A glutamate juts from a helix of the target, a thioredoxin domain-containing protein from Bacillaceae, its acidic side chain flanked in sequence by a lysine and a valine. That helix, a second one and the adjoining loops made up the site considered here for a nanobody of 123 residues.

The target sequence was: MNNQTTINKAIYTFTPLCGTCQLAGKMLDIAKEVLPNASLEKVNLNYAKELAEEYQIQSVPCLILIKDNQPIEKIYAFHSVPYLVDQLKRITE

The starting nanobody was: QVQLVESGGGLVQAGGSLRLSCAASESISSLFAIGWFRQAPGPEREFVATIFIADGKTYYRNSVKGRFTISRDNAKNTVYLQMNNMKPEDTAVYYCAAIKLDVGDAVTFTKYWGQGTQVTVSS

This is the structural model for those sequences.
């Protein structure tokens, strides 16, 4: 952790064999190119079961938005790249 | 290969207006998104504004929302950034950037950058 006491980030959870996760991940890659200052972490949920329990993740793909150390939303429907840019802005500025 | 050329930078007094242009070497209708970034003294280029070509949806950095407007002219293959009520903190090199999708066996993308245009806002 850097010297900041406040965490703002997005956590994208996936598994390697999840077909819909491949498209969702590509959409997030494009969204990150539009908004490169967004803090985005990609997590293979097969190796992060504690994360799944902590945030009560029900399926993949899931995008968790954390603002001011608090989870403010879990997103399962990715819709479009513009939609994802809109969501990432919530934890970037 | 998309080439982007910015113009319209210069010196402006605080409260003034300036319009930047970004001319693309190919039709902007072939792009996925195009927009503006800026770099003041410091390590990173920051997002300013983007327009998504297919639906025309726009996004702005919060600090410029209401003051800056991104627009396009498809006939001229040009995107504009109208900057009103400018402040010294808007001083930066402004870069045009575009994303083009390449559809083949898999969807990939390429990001293109212009060379930048200096904008200086005097107090």

Residues were numbered sequentially along each chain, without an antibody numbering scheme. Every structure was computed, and every effect came from comparing modelled interfaces, with nothing measured. Each candidate was made by changing the baseline, the best design up to that point. The first baseline was the starting nanobody, which could not be placed on the target with confidence.

Relative to that baseline, F109K, in the third hypervariable loop (CDR3), was predicted to bind worse. It exchanged an aromatic ring for a flexible, positively charged chain, but neither design had a reliable pose from which to explain the loss.

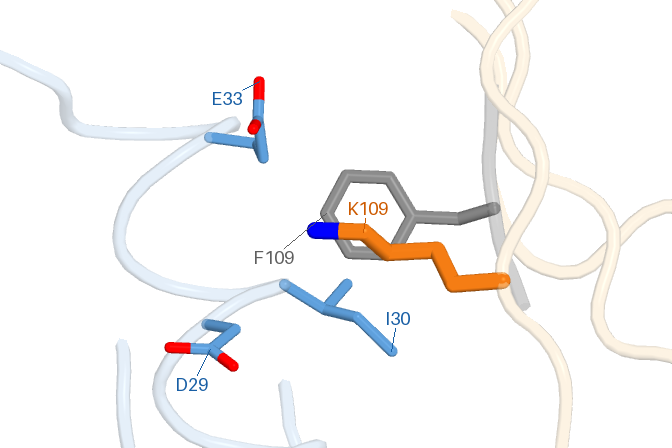
The F109K change near target Asp29, Ile30 and Glu33, with the old side chain in gray, the new one in orange and target residues in blue. Dashes in these pictures mark polar contacts in a single prediction; only those that persist from model to model count as bonds in the text.

The K111R change, also in CDR3, weakened the predicted interaction. Arginine kept the positive charge and spread it over a broader group. With the placement still uncertain, no contact could be blamed.

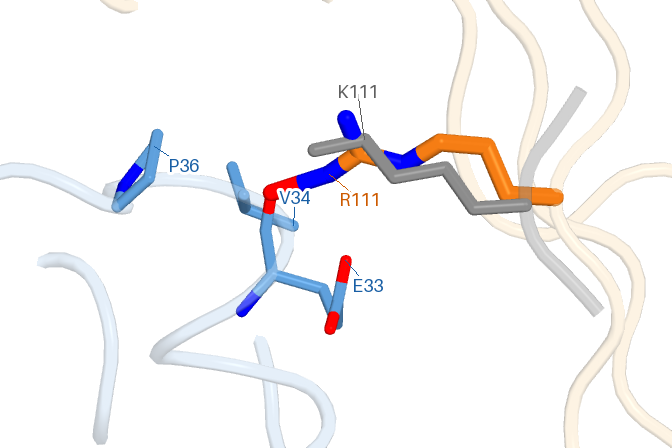
The K111R change near target Glu33, Val34 and Pro36.

The candidate combining F32G in CDR1 with Y59D in CDR2 was modelled as binding less well. It gave up two aromatic rings and added an acid, and their separate effects could not be resolved in a complex that remained ill defined.

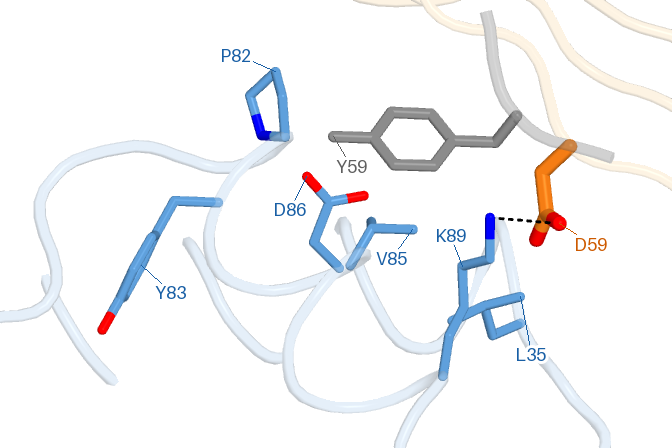
The Y59D change near target Pro82, Val85, Asp86 and Lys89.

Predicted affinity for F52Y, in CDR2, went down. The only addition was a hydroxyl group, whose surroundings were unknown for want of a dependable pose.

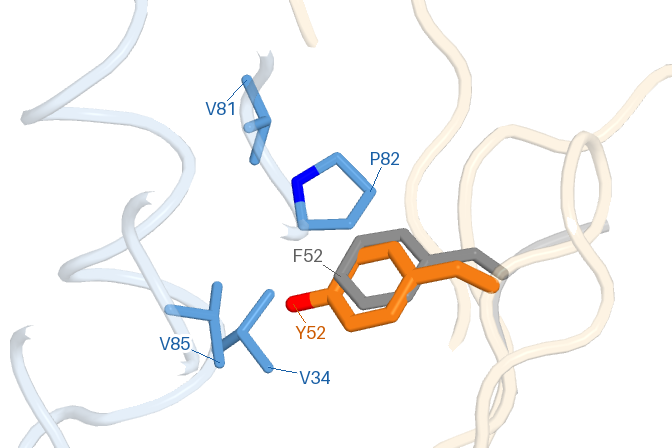
The F52Y change near target Val34, Val81, Pro82 and Val85.

For F109N, the expected result was worse binding. A small neutral amide had now failed to replace this phenylalanine, as lysine had, which hinted that the ring mattered. No trustworthy contacts were available to confirm this, and the starting nanobody remained the baseline.

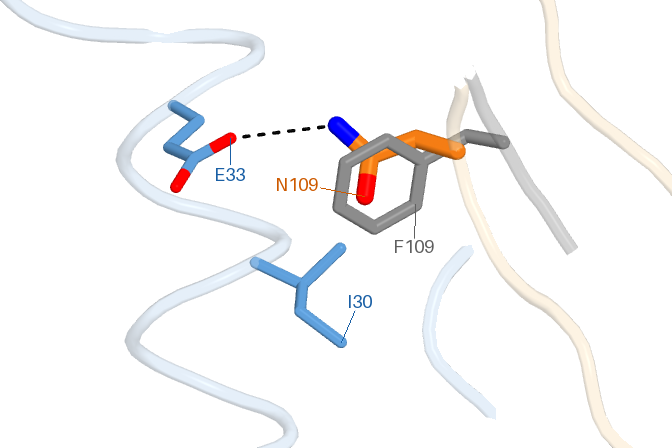
The F109N change near target Ile30 and Glu33, with the old binder laid onto the new pose.

With V107L applied in CDR3, predicted binding was enhanced. The nanobody now took up a confident pose, in which its Leu107 lay against target Leu23, Lys26 and Ile30. Leucine reaches one carbon further than valine, and that reach plausibly let it settle on the nonpolar surface of the helix, to which the stem of a lysine can contribute. This candidate became the baseline.

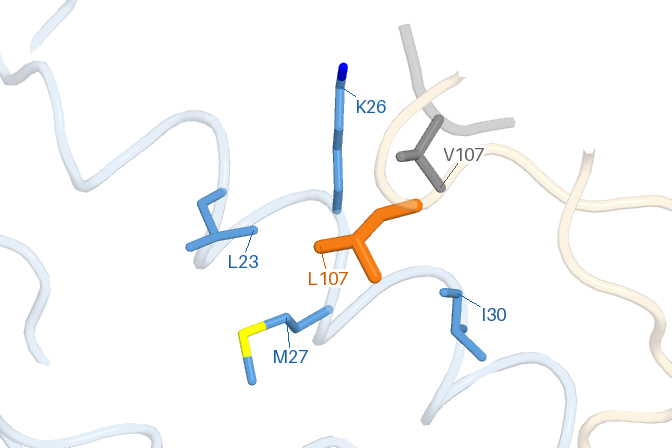
The V107L change near target Leu23, Lys26, Met27 and Ile30.

Against the new baseline, I99L in CDR3 was predicted to bind worse. The binder's Ile99 had rested on target Glu33, and with leucine the pose became uncertain again. Since the two residues are isomers, side-chain shape seemed to matter in this setting, and the change was dropped.

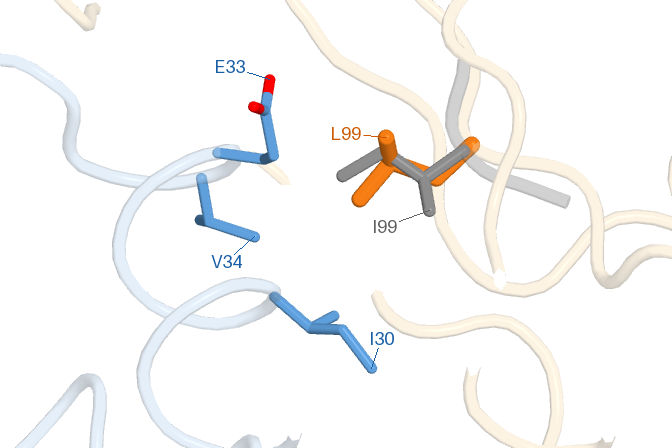
The I99L change near target Ile30, Glu33 and Val34.

Together, L31F in CDR1, D55S in CDR2 and F109Y strengthened the predicted interaction. Binder position 31 had no lasting contact before or after, and position 55 lost only a glancing one with target Pro82. The binder's Phe109 had covered target Asp29, Ile30 and Glu33, whereas Tyr109 kept the latter two and added a hydrogen bond to Glu33. Elsewhere, binder Ile99 reached target Val34, and the backbone of binder Phe47 bonded to target Asn37. A ring that also donates a hydrogen bond offered an attractive explanation, but no change was tested alone, and all three entered the baseline.

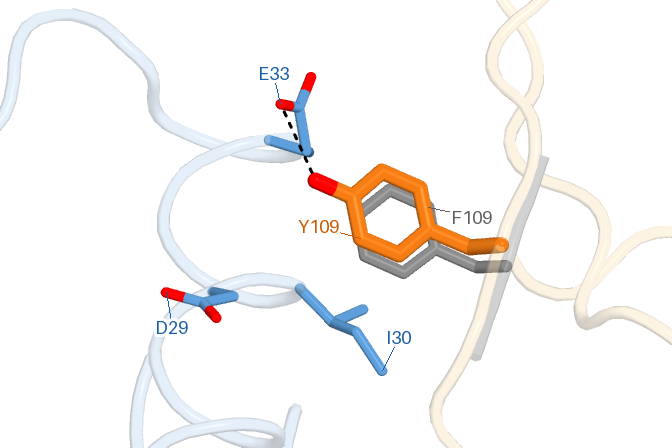
The F109Y change near target Asp29, Ile30 and Glu33.

The candidate bearing L101S, L107H and Y109Q was modelled as binding far worse. In the baseline, all three CDR3 positions had met target Ile30, although Leu101 only grazed it. Once they were made more polar, no reliable pose remained. The loop had probably lost its hydrophobic hold on the helix, though the damage could not be apportioned.

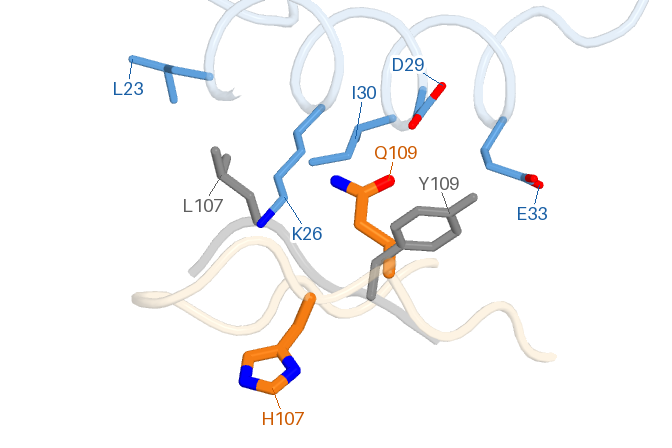
The Y109Q and L107H changes near target Leu23, Lys26, Ile30 and Glu33, with the variant laid onto the earlier design's pose.

Predicted affinity for L107F stayed about the same. The binder's new phenylalanine retained target Leu23, Lys26 and Ile30 and extended to Met27 and Val81. The patch evidently had room for a ring, but the wider contact brought no clear benefit, so leucine was kept.

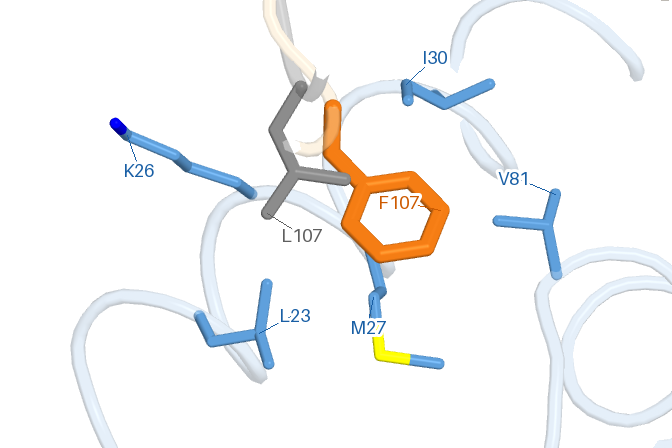
The L107F change near target Leu23, Lys26, Met27, Ile30 and Val81.

For F52Y, made this time on the current baseline, the expected result was much worse binding. The binder's Phe52 had bridged the two target helices through Val34, Pro82 and Val85, while tyrosine touched only Pro82. Nearby, binder Tyr59 gained contact with target Lys89 but lost its hydrogen bonds to Asp86 and the Pro82 backbone. A hydroxyl is costly to bury without a partner, and here it may have pushed the ring away from the valines.

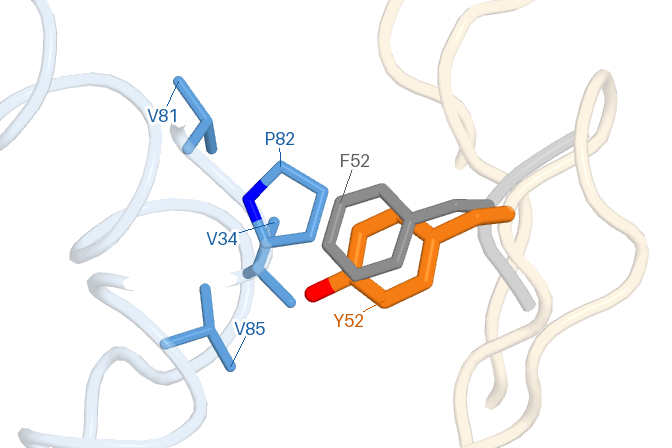
The F52Y change near target Val34, Val81, Pro82 and Val85.

With D105A and Y109K applied in CDR3, computed binding was reduced. Alanine removed the salt bridge between binder Asp105 and target Lys26. The binder's Lys109 lay along target Asp29, Ile30 and Glu33, yet lost the tyrosine's hydrogen bond and formed no salt bridge with either acid. Binder Leu107 also slipped from target Leu23, while Leu101 moved onto Ile30. Either change could have been responsible, but placing a positive charge near acids had not sufficed to pair them.

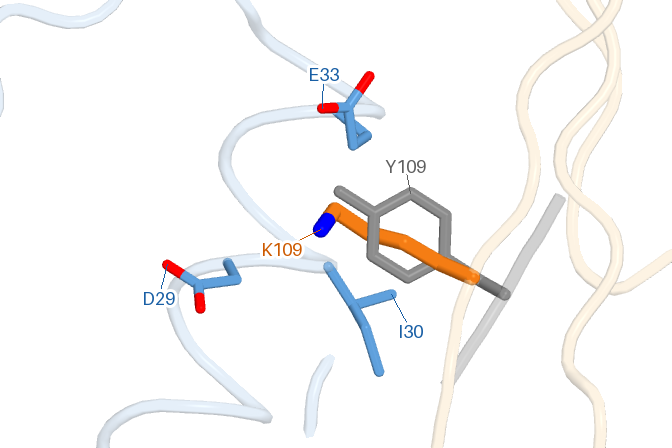
The Y109K change near target Asp29, Ile30 and Glu33.

Relative to the baseline, I99R was predicted to bind far worse. The binder's isoleucine had sat against target Glu33 and Val34, and the arginine candidate could not be placed with confidence. Despite the neighbouring acid, a long charged side chain apparently did not suit this partly nonpolar spot.

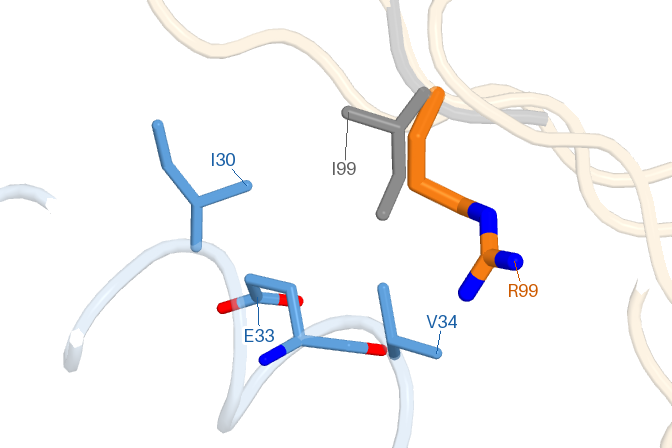
The I99R change near target Ile30, Glu33 and Val34, with the variant laid onto the earlier design's pose.

The F32L change left the predicted interaction essentially as it was. The binder's Phe32 had pressed on target Ile30 and Val81, which leucine only brushed. Binder Phe52 picked up Val81, perhaps in compensation, while a backbone hydrogen bond from binder Asn62 to target Glu93 disappeared. With no advantage to the smaller residue, phenylalanine stayed.

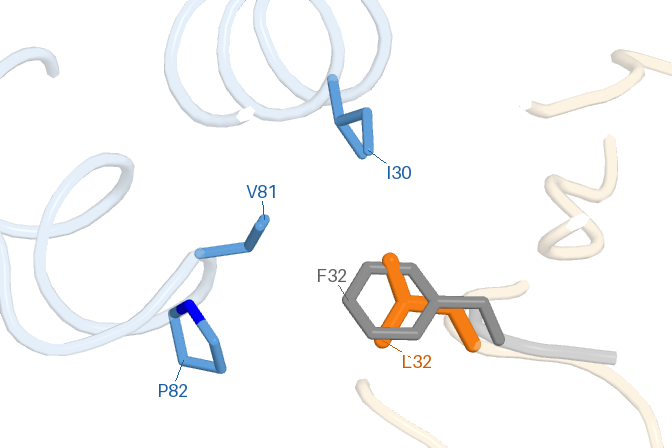
The F32L change near target Ile30, Val81 and Pro82.

The candidate pairing A33F in CDR1 with I99L was modelled as binding far better. The binder's Ala33 had made no stable contact, whereas its Phe33 lay over target Glu33 and Val34. Binder position 99 kept target Glu33 but traded Val34 for Ile30. In addition, binder Phe47 reached target Val34, Phe52 reached Val81, and Glu44 formed a hydrogen bond to Asn37. The new ring may have filled a gap, with leucine fitting beside it. I99L alone had been unfavorable on an earlier baseline, but neither change was isolated on this one, and both were carried forward.

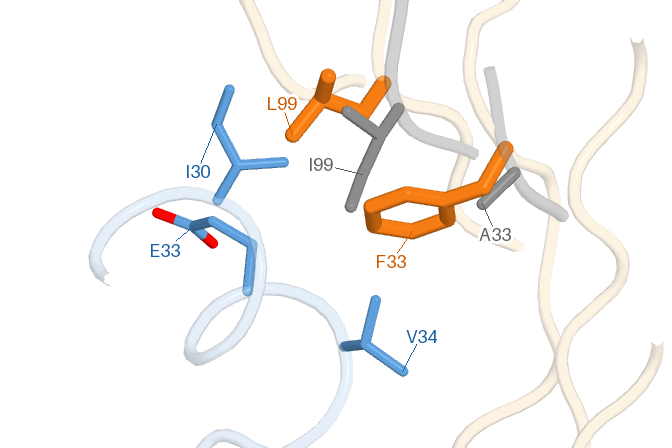
The I99L and A33F changes near target Ile30, Glu33 and Val34.

Predicted affinity for the combination of F32L, Y109N and K111R fell sharply. The pose was no longer dependable. In the baseline, binder Phe32 and Tyr109 had both covered target Ile30, Tyr109 had bonded to target Glu33, and binder Lys111 had held that glutamate through a salt bridge and a hydrogen bond to its backbone. Since F32L had been tolerated earlier, while asparagine at 109 and arginine at 111 had each been unfavorable, disruption around the glutamate was the likelier cause.

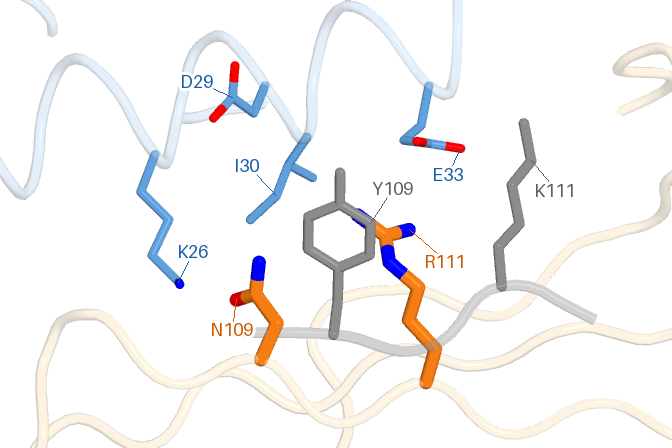
The Y109N and K111R changes near target Lys26, Asp29, Ile30 and Glu33.

For Y59I, the expected result was better binding. The binder's Tyr59 had contacted target Pro82, Val85 and Asp86, with hydrogen bonds to Asp86 and the Pro82 backbone. Isoleucine gave up those bonds and nestled against Pro82, Val85 and Lys89. Further off, the backbone of binder Arg45 replaced Glu44 in bonding to target Asn37, binder Asn62 gained a hydrogen bond to target Glu93, and binder Leu107 left target Ile30. A compact nonpolar residue may have seated the nanobody more comfortably on the second helix. This candidate became the baseline.

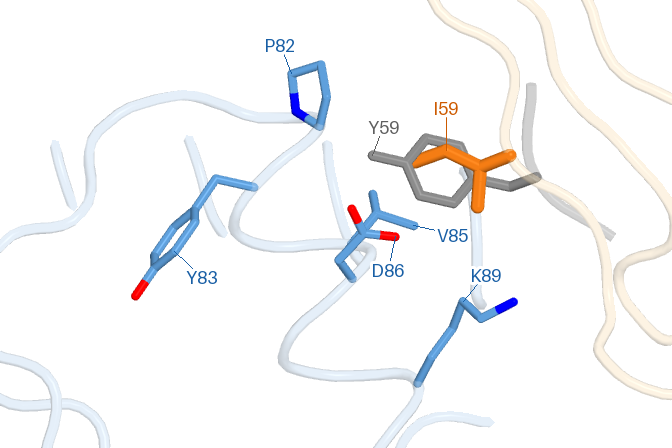
The Y59I change near target Pro82, Val85, Asp86 and Lys89.

With T50S and F52W in CDR2 and L101I in CDR3, computed binding was much reduced. Serine, lacking the methyl group of binder Thr50, lost contact with target Val34. Binder Trp52 kept target Val34, Val81 and Pro82 and added Val85, and position 101 still only skimmed target Ile30. Binder Leu107 regained Ile30, but binder Phe33, Phe37 and Leu99 lost target Glu33, Pro36 and Ile30, respectively. The larger ring may have wedged the surfaces apart, although the other changes could have contributed.

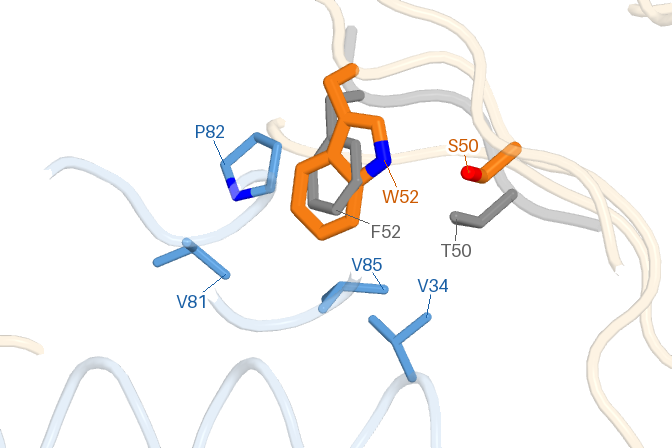
The F52W and T50S changes near target Val34, Val81, Pro82 and Val85.

Relative to the baseline, F52V was predicted to bind far worse. Of the target residues under the binder's phenylalanine, Val34, Val81 and Pro82, valine retained only the proline. Binder Thr50 also lost target Val34, and Ile59 lost Pro82. Valine was apparently too short to span the helices. Taken with the tyrosine and tryptophan candidates, this suggested that both size and lack of polarity mattered here.

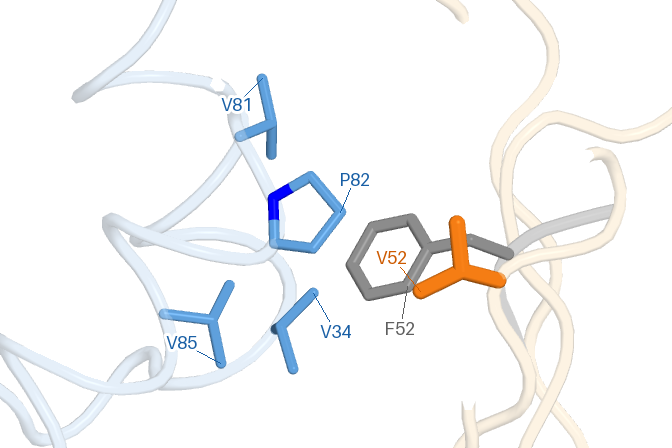
The F52V change near target Val34, Val81, Pro82 and Val85.

The best design overall was therefore the Y59I candidate, which carried L31F, A33F, D55S, Y59I, I99L, V107L and F109Y. It had a confidently modelled interface and was predicted to bind far better than the starting nanobody.

Its sequence was: QVQLVESGGGLVQAGGSLRLSCAASESISSFFFIGWFRQAPGPEREFVATIFIASGKTIYRNSVKGRFTISRDNAKNTVYLQMNNMKPEDTAVYYCAALKLDVGDALTYTKYWGQGTQVTVSS

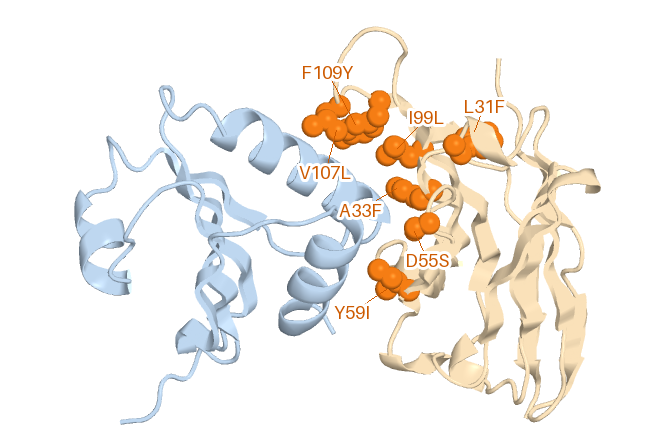
The whole final complex, with the target in pale blue, the binder in pale orange and the side chains that differ from the start as orange spheres.

The predictions favored a binder that covered the target's nonpolar surface at Ile30, Val34, Val81 and Pro82 with well-fitted hydrophobic side chains. On the binder, this meant phenylalanine at 52, phenylalanine at 33 paired with leucine at 99, and leucine or phenylalanine at 32 and 107. Isoleucine was preferred at 59, against target Pro82, Val85 and Lys89, while binder Phe37, Phe47 and Thr50 completed the cover of target Val34. Target Glu33 was best met by tyrosine at binder position 109 and lysine at 111. At the margins, binder Lys57 paired with target Asp86, and binder Arg45, Tyr60 and Asn62 supplied hydrogen bonds to target Asn37, Lys89 and Glu93.

The same predictions argued against arginine at binder positions 99 and 111, lysine or an amide at 109, and a general shift toward polarity where CDR3 met target Ile30. Position 52 was particularly exacting, since every candidate that made its side chain smaller, larger or more polar was predicted to bind worse.